Engineer: The target is the FCH domain-containing protein from Soboliphyme baturini.

Target sequence: MSSFLAEEHYLRWSYTSILVSDIRQQFGDQLKCLEGRNEASCSVLLELQDFFRRRAEIETEYAKNLEKLNRLFLVRHKMEKVKYVSTRESWPLFSTYNLWKILLNETKTESKNRFVCADLYANHLAPKLSNQVEEMQRITKRVGFCFQ

Starting binder sequence: MSKEIEEFAKSMGPTSKKAFELFKTFVRIANGEASPEDEAEFYRELRELSDDEKLVFMGLAMIWAKEQKEAAQ

In silico complex, binder last:
């Protein structure tokens, strides 16, 4: 009875060893090259992360400049409109005045959209890449101990 | 499942989910509890794992094999 159970455990261990060896061979070069591939993959992700952060900086600067442009003309119009001698009271008679109001509103909207894009790049896309790099590095480190 | 295997799988996070499910199939195969059709499907899915998933699977399989060796002594 105990000799039969010991033989059964040994046979299962032997078969398990054969299965692991087969799977190792099927994974082939992926296991041999893992550290190099992981390092290269991480470097691509970090480059992309830097690109997204720099893109967010550009979008923020663009949004700020659009906001400054909009504020300049809106503040100027508000100040000129309240003066006792104002030519701007007749401005609504002109179709170019309507165009100017549309462009100011569209510029305000575009500035807000650029801030949203900057936030997506800096606070959503770039952190996801950083988290993926950290996960890849943790996996490689943890599994590396199993292969020793 | 042993504590070491569960701790390894937990430390790998949710991206190792496919590898862990496939590892459970590997255990059934090693125990002689799988059909030839299940074994064929296992090898197909094994090839489709990502590089990271393949690595996680191998870690799990090696821990399992070590535990089987110790149980046979």
């Amino acid at each position: 009875m105990s000799s039969f159970l010991a033989e059964e455990h040994y046979l299962r261990w032997s078969y398990t060893s054969i299965l692991v060896s087969d799977i190792r061979q099927q994974f082939g070069d992926q296991l041999k090259c893992l550290e190099g591939r992981n390092e290269a993959s991480c470097s691509v992700l970090l480059e992309l992360q830097d690109f997204f952060r720099r893109r967010a900086e550009i979008e923020t600067e663009y949004a700020k400049n659009l906001e400054k442009l909009n504020r300049l003309f809106l503040v100027r119009h508000k100040m000129e409109k309240v003066k006792y001698v104002s030519t701007r009271e007749s401005w609504p008679l002109f179709s170019t005045y309507n165009l100017w109001k549309i462009l100011l509103n569209e510029t305000k909207t575009e500035s807000k959209n650029r801030f949203v894009c900057a936030d997506l790049y800096a606070n959503h896309l770039a952190p996801k890449l950083s988290n993926q790099v950290e996960e890849m590095q943790r996996i490689t480190k943890r599994v590396g101990f199993c292969f020793q | 499942m042993s504590k070491e295997i569960e701790e390894f799988a937990k430390s790998m996070g949710p991206t190792s989910k496919k590898a862990f499910e496939l590892f459970k199939t590997f255990v059934r195969i090693a125990n002689g509890e799988a059909s030839p059709e299940d074994e064929a499907e296992f090898y197909r899915e094994l090839r489709e794992l990502s590089d990271d998933e393949k690595l996680v699977f191998m870690g799990l399989a090696m821990i399992w094999a070590k535990e089987q060796k110790e149980a046979a002594q």

Analyst: Every structure and every effect on binding here is a computed prediction, not a measurement.

Engineer: The first trial is M58->Q, in the binder's helix 4. The starting design has no reliable pose, so the methionine's contacts are unknown. Is the mutation expected to increase affinity for the target?

Analyst: No; a decrease is expected. The variant has no dependable placement either, so contacts cannot explain it. The start remains the running best.

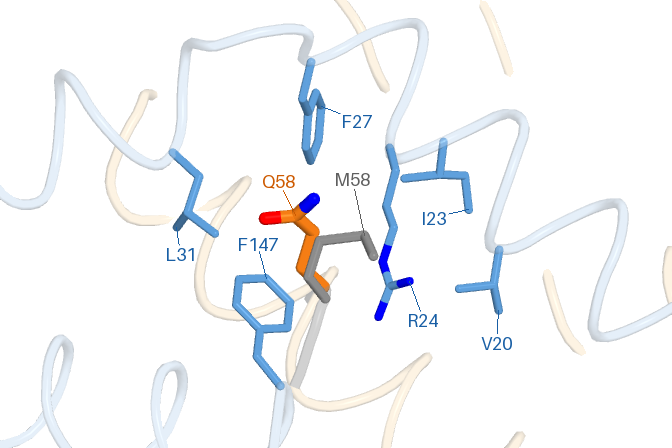
M58->Q, with the old side chain gray, the new one orange, and target residues including F27, L31 and F147 blue. Only one of the repeated predictions is pictured each time, with dashes for its possible hydrogen bonds; the text counts only contacts that most of the models share.

Engineer: Binder L55, also in helix 4, likewise has no known partners. Any binding penalty from L55->I?

Analyst: None predicted, and no bonus either. The pose is still unresolved, so this swap between similar hydrophobic side chains reveals little. Leucine stays.

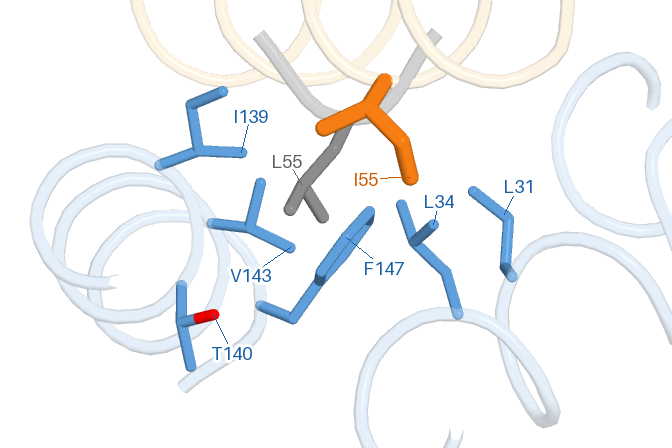
L55->I with target L34, I139, T140 and V143.

Engineer: Binder A65 lies further along helix 4, its contacts also unknown. Is A65->L a gain or a loss for binding, in your view?

Analyst: Seemingly a gain, as modelled. A credible pose appears, with L65 against target T16, S17 and V20. The larger side chain probably supplies a hydrophobic foothold beyond alanine's reach. A65->L enters the running best.

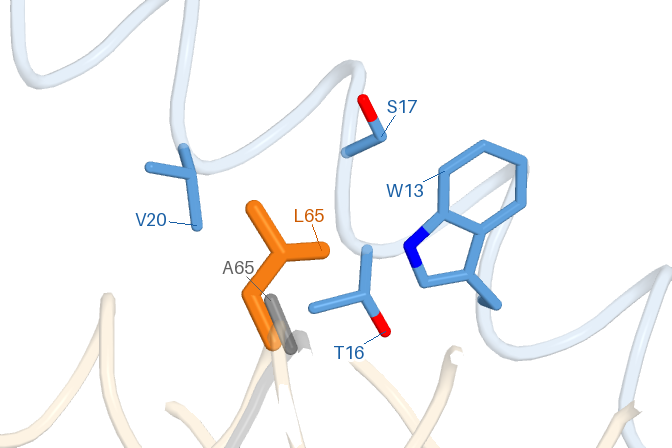
A65->L with target W13, T16, S17 and V20.

Engineer: Binder I29 in helix 2 grazes target Y15 and L19, while D51 in helix 4 grazes target Q30 and R37. Does I29->V with D51->T help or hurt?

Analyst: It hurts predicted binding, and the pose becomes uncertain. Shortening one side chain or removing the other's charge might matter, but their effects cannot be separated. Neither is kept.

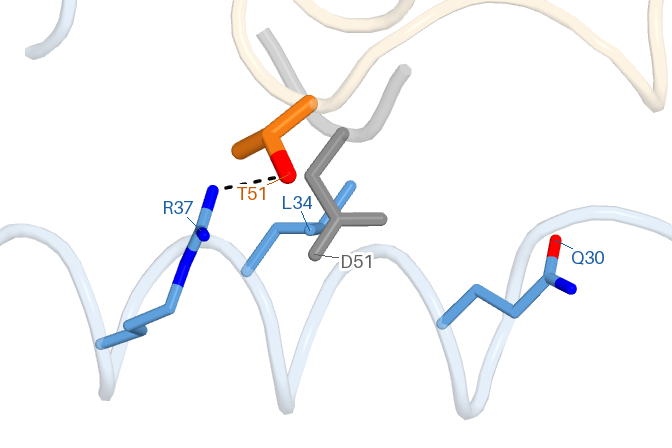
D51->T with target Q30, L34 and R37.

Engineer: In binder helix 4, M62 rests on target C146 and F147, and K69 on target W13. Are M62->Y and K69->M together expected to increase affinity?

Analyst: No; essentially no change is expected. In a different pose, Y62 keeps those partners, adds target I23 and F27, and hydrogen-bonds to R24. Binder M69 meets target I18, L19 and V20. One arrangement apparently replaces a comparable one, and the running best stands.

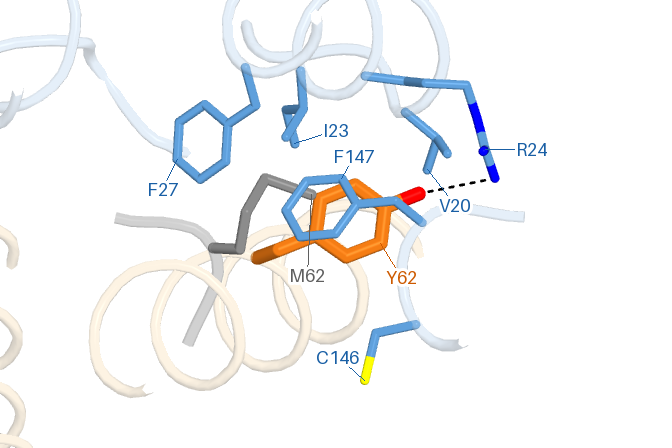
M62->Y with target I23, R24, F27, C146 and F147.

Engineer: Binder S11 in helix 1 has a backbone hydrogen bond to target R138 and also hydrogen-bonds to R142. Binder D52 in helix 4 has no consistent partner. Any penalty from S11->Q with D52->W?

Analyst: Yes, a predicted penalty, and the binder loses its defined placement. Glutamine may disturb the bonding to the arginines, or tryptophan may be too bulky. Both are dropped.

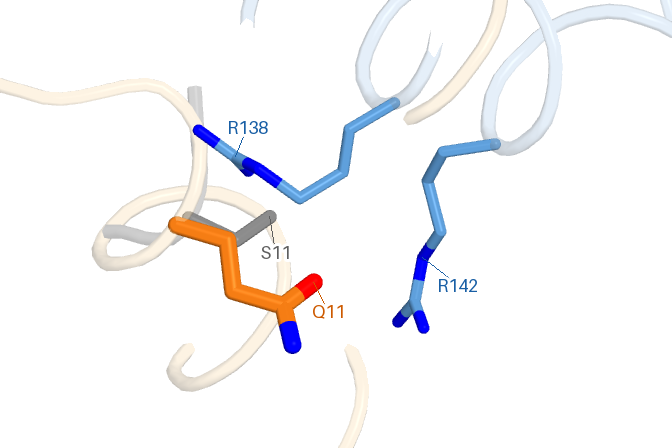
S11->Q with target R138 and R142.

Engineer: Binder V56, in helix 4, makes no lasting contact with the target. Would you call V56->L a gain or a loss?

Analyst: A computed loss, with no trustworthy pose. The contacts do not explain why so modest a change matters. Valine stays.

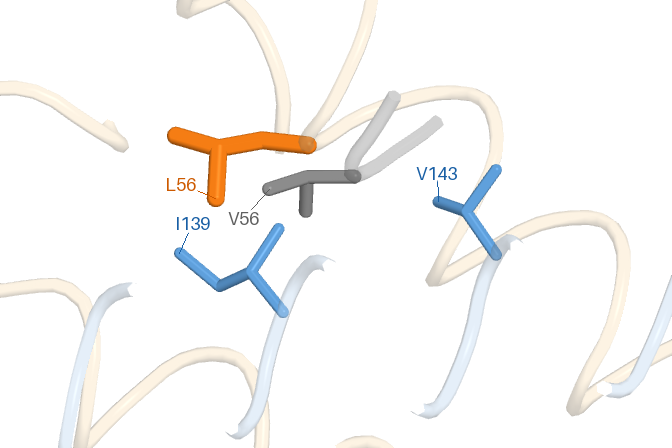
V56->L with target I139 and V143.

Engineer: Binder I63, in helix 4, sits against target C146. Does I63->M help or hurt?

Analyst: Neither, by prediction. Methionine still meets C146, suggesting either hydrophobic side chain serves. Elsewhere, binder T15 gains a hydrogen bond to target E135 and binder F26 reaches target V20, while binder Q68 leaves target R12. The mutation is not retained.

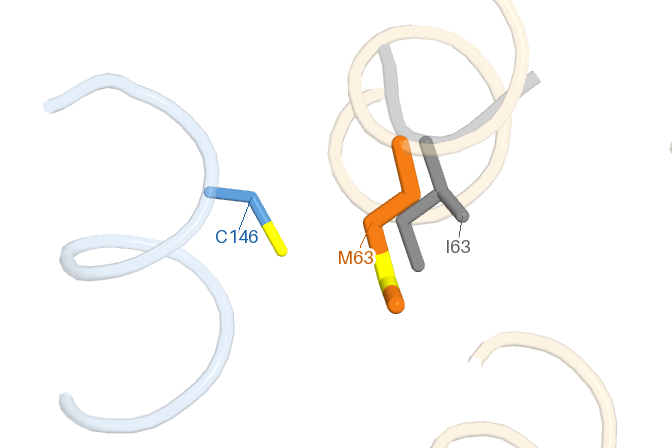
I63->M with target C146.

Engineer: In binder helix 4, K54 lies against target F27, and M58 against target R24, F27, L31 and F147. Are K54->D and M58->L expected to increase affinity?

Analyst: No; a large decrease is expected, and no clear pose survives. A short, charged aspartate may poorly replace lysine's long carbon chain beside an aromatic ring, though this pair alone cannot assign blame. The running best is unchanged.

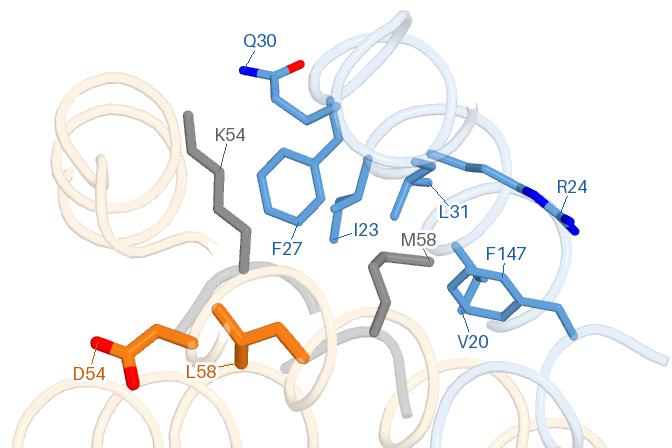
M58->L and K54->D, overlaid on the earlier pose, with target R24, F27, L31 and F147.

Engineer: Binder F8, in helix 1, presses on target R142, V143 and C146. Any binding penalty from F8->N?

Analyst: Yes, a penalty is predicted, and the placement turns unreliable. Small, polar asparagine probably cannot cover the surface that the phenyl ring does. F8 stays.

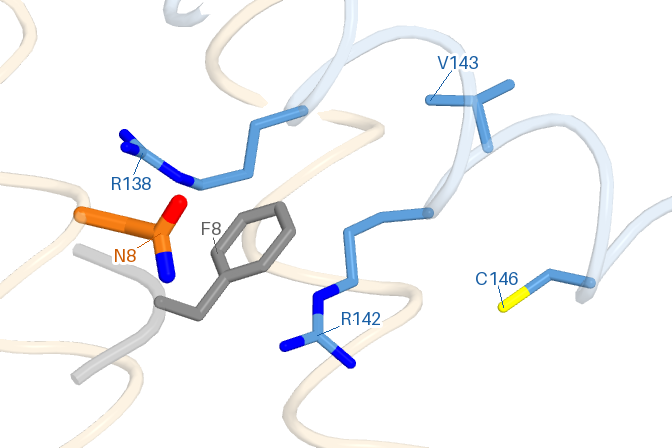
F8->N with target R138, R142, V143 and C146.

Engineer: Back to binder K54, the helix 4 lysine against target F27. Is K54->R a gain or a loss, in your view?

Analyst: Seemingly a large gain in predicted binding. The pose shifts and R54 meets target L34. Binder M58 adds target Q30, and binder A61 and M62 close onto target F27. Meanwhile, binder F26 leaves target T16, and binder F42 and L46 leave target I23. Since the charge is unchanged, the benefit plausibly comes from arginine's broader, flat end favoring a new seating of helix 4. K54->R joins A65->L.

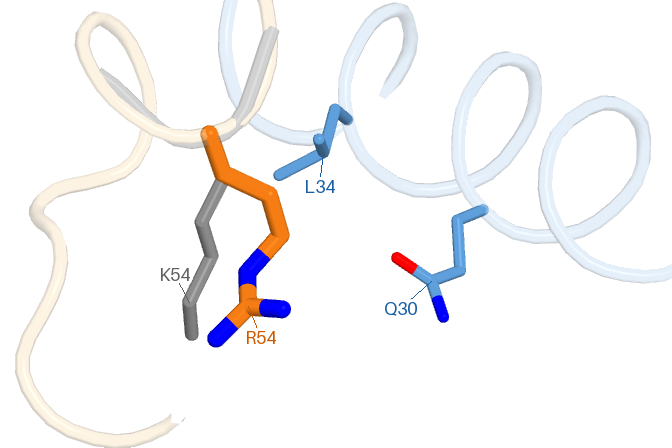
K54->R, with the old binder overlaid on the new pose, beside target Q30 and L34.

Engineer: Binder S50 sits in a loop, without a regular target partner. Does S50->T help or hurt?

Analyst: Neither, as computed. Threonine also finds no lasting contact, so its extra methyl group presumably has nothing to offer. Serine stays.

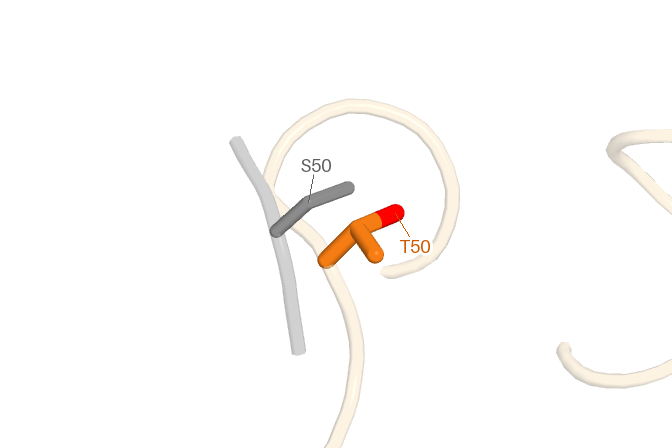
S50->T, with no target residue near enough to draw.

Engineer: Binder Y43 in helix 3 has no stable target contact, while L55 in helix 4 nestles among target L34, I139, T140 and V143. Are Y43->F and L55->E expected to increase affinity?

Analyst: No; a large decrease is expected, with no convincing pose. Burying glutamate's charge in a mostly hydrophobic patch is the likelier cause, although it is not isolated here. Neither mutation is kept.

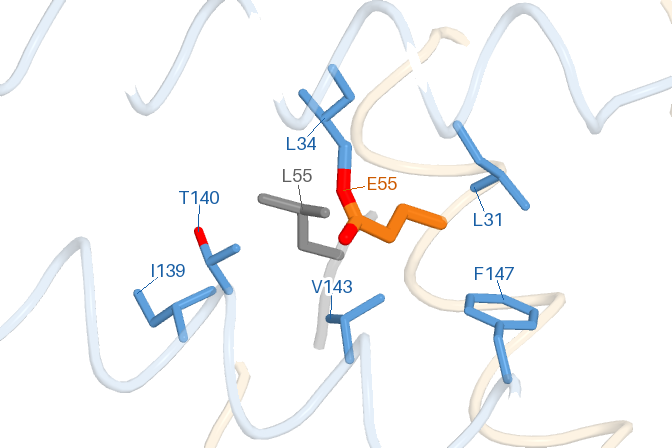
L55->E with target L34, I139, T140 and V143.

Engineer: Binder L46, in helix 3, now has no persistent target contact. Any penalty from L46->R?

Analyst: Yes, a large predicted penalty. R46 forms a salt bridge with target D22, and binder Y43 hydrogen-bonds to target Y15. But the pose shifts, taking binder R54 off target L34 and binder L65 off target I23. The new polar contacts may come at the cost of a better seating. Leucine stays.

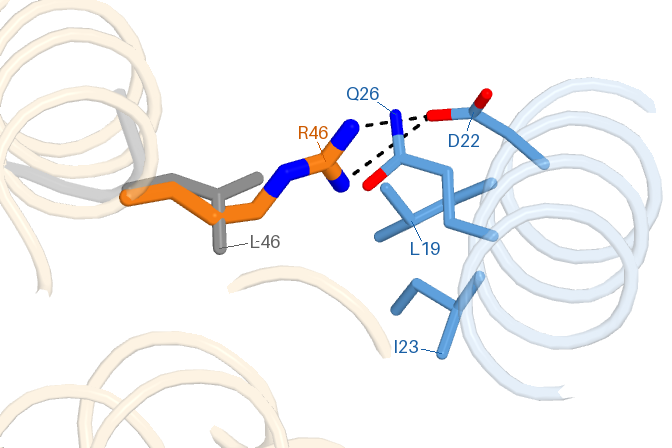
L46->R, with the old binder overlaid on the new pose, beside target L19, D22, I23 and Q26.

Engineer: Binder S11 in helix 1 retains its backbone hydrogen bond to target R138, and M58 in helix 4 touches target F27, Q30, L31 and F147. Is S11->E with M58->L a gain or a loss?

Analyst: A gain, by prediction. E11 keeps the backbone bond, lies against target R142 and forms a salt bridge with it, while L58 keeps methionine's partners. As the pose shifts, binder D51 meets target R37, binder F26 reaches target F27, and binder L65 trades target I23 for F27. Charge pairing and leucine's more compact shape could each contribute. Both mutations enter the running best.

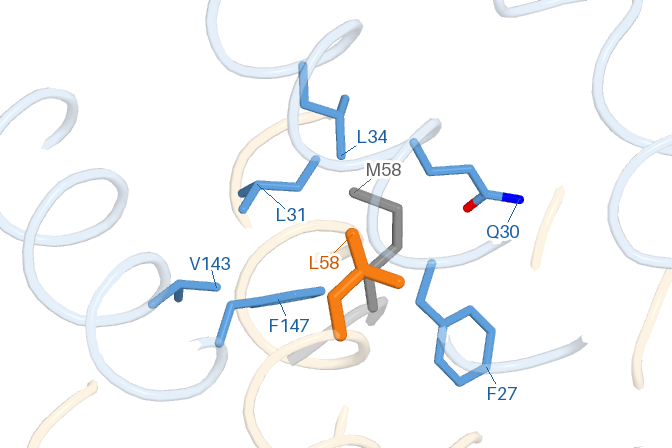
M58->L with target F27, Q30, L31 and F147.

Engineer: Binder E11 now engages target R138 and R142, while binder R54 only brushes target F4 and L34. Does reverting both, E11->S with R54->K, help or hurt?

Analyst: It hurts predicted binding greatly. S11 keeps the backbone bond but lacks the salt bridge. K54 returns to target F27 and hydrogen-bonds to Q30, and in the shifted pose binder L55 loses target T140. Both the missing charge pair and the altered seating may count, so E11 and R54 stay. This variant does hold a pose, and differs from the earlier K54->D, M58->L variant only at position 54, which implicates aspartate in that lost pose.

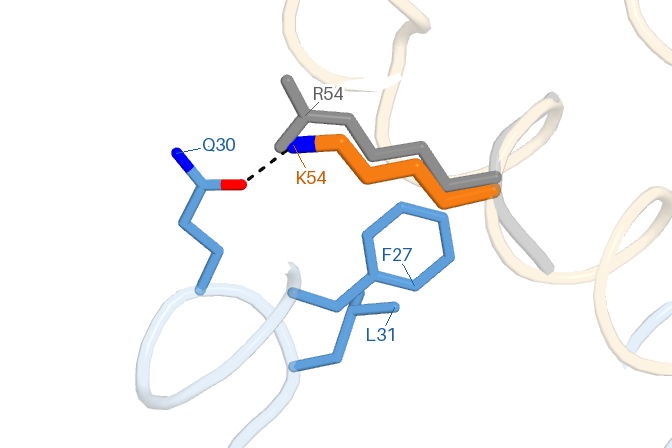
R54->K, with the old binder overlaid on the new pose, beside target F27, Q30 and L31.

Engineer: Binder F8 in helix 1 covers target R142 and C146, while R47 in helix 3 has no regular partner. Are F8->D and R47->K expected to increase affinity?

Analyst: No; a large decrease is expected, and the pose is no longer dependable. Losing the ring is the probable cause, in line with F8->N, even with a target arginine nearby to pair with aspartate. R47->K may contribute too. Both are dropped.

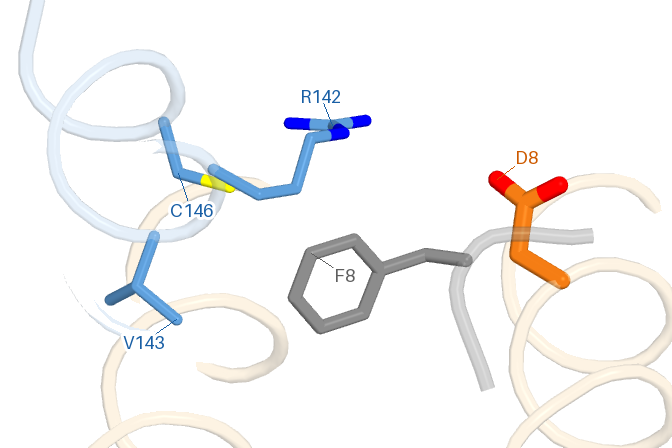
F8->D, overlaid on the earlier pose, with target R142, V143 and C146.

Engineer: Binder L46, in helix 3, still lacks a consistent target contact. Any binding penalty from L46->K?

Analyst: None predicted, and no bonus either. Lysine merely skims target Q30. Positive charge alone therefore seems not to explain the L46->R result, although the surrounding design has since changed. The running best stands.

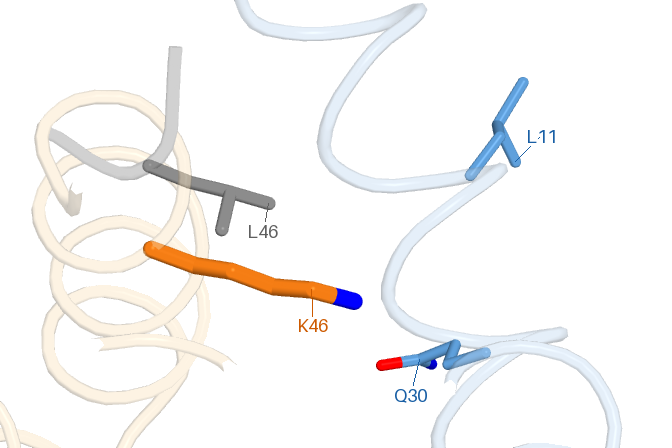
L46->K with target L11 and Q30.

Engineer: Binder I29 in helix 2 lightly touches target W13, and R54 in helix 4 brushes target F4 and L34. Does I29->E with R54->Y help or hurt?

Analyst: Neither, as modelled. E29 rests on target W13, while Y54 meets target L5, Q30 and L34 and hydrogen-bonds to Q30. Binder D51 loses its packing against target R37, and binder L55 against target I139, perhaps offsetting those additions. Tyrosine's flat ring may stand in for arginine's flat end, but the pairing leaves that uncertain. Neither is kept.

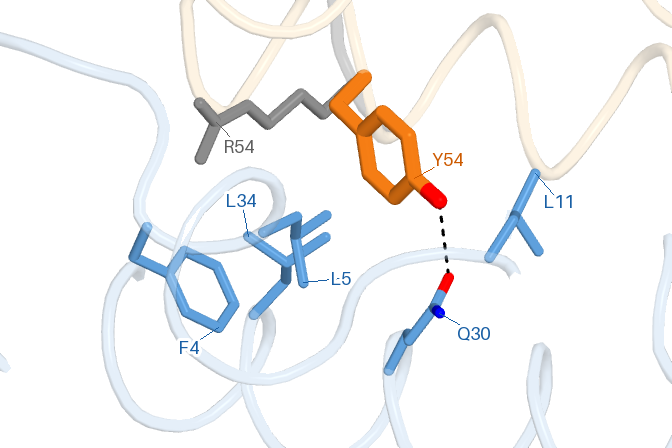
R54->Y with target F4, L5, L11, Q30 and L34.

Engineer: Which design is best overall?

Analyst: The one carrying S11->E, K54->R, M58->L and A65->L. It is predicted to bind far better than the start, with a confidently modelled interface.

Final binder sequence: MSKEIEEFAKEMGPTSKKAFELFKTFVRIANGEASPEDEAEFYRELRELSDDERLVFLGLAMIWLKEQKEAAQ

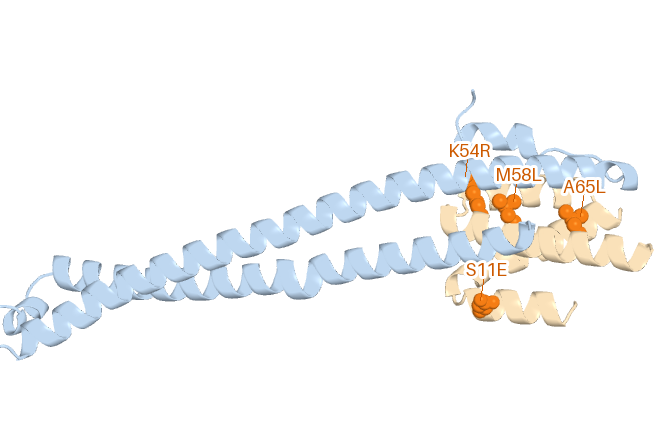
The final complex, with the target pale blue, the binder pale orange, and side chains that differ from the start as orange spheres.

Engineer: What does this target want from a binder?

Analyst: The predictions favor a hydrophobic face on binder helix 4. L55 fits among target L34, I139, T140 and V143, and L58 against target F27, Q30, L31 and F147. Binder F57, A61, M62 and L65 gather around target F27, joined by F26 from helix 2, while binder position 63 accepts isoleucine or methionine against target C146. Leucine is favored over alanine at binder position 65, and arginine over lysine at 54, apparently for how it seats the helix.

On binder helix 1, they favor a large nonpolar side chain, F8, over target R142 and C146. Acidic residues complement the target's arginines, with binder E11 pairing with R142 and binder D51 with R37, though neither position is tested alone.

They disfavor small polar residues at binder position 8, aspartate at 54, arginine at 46, leucine at 56 and, probably, a buried charge at 55. Added hydrogen bonds or salt bridges do not by themselves improve predicted binding; they seem useful when the hydrophobic face also stays well seated.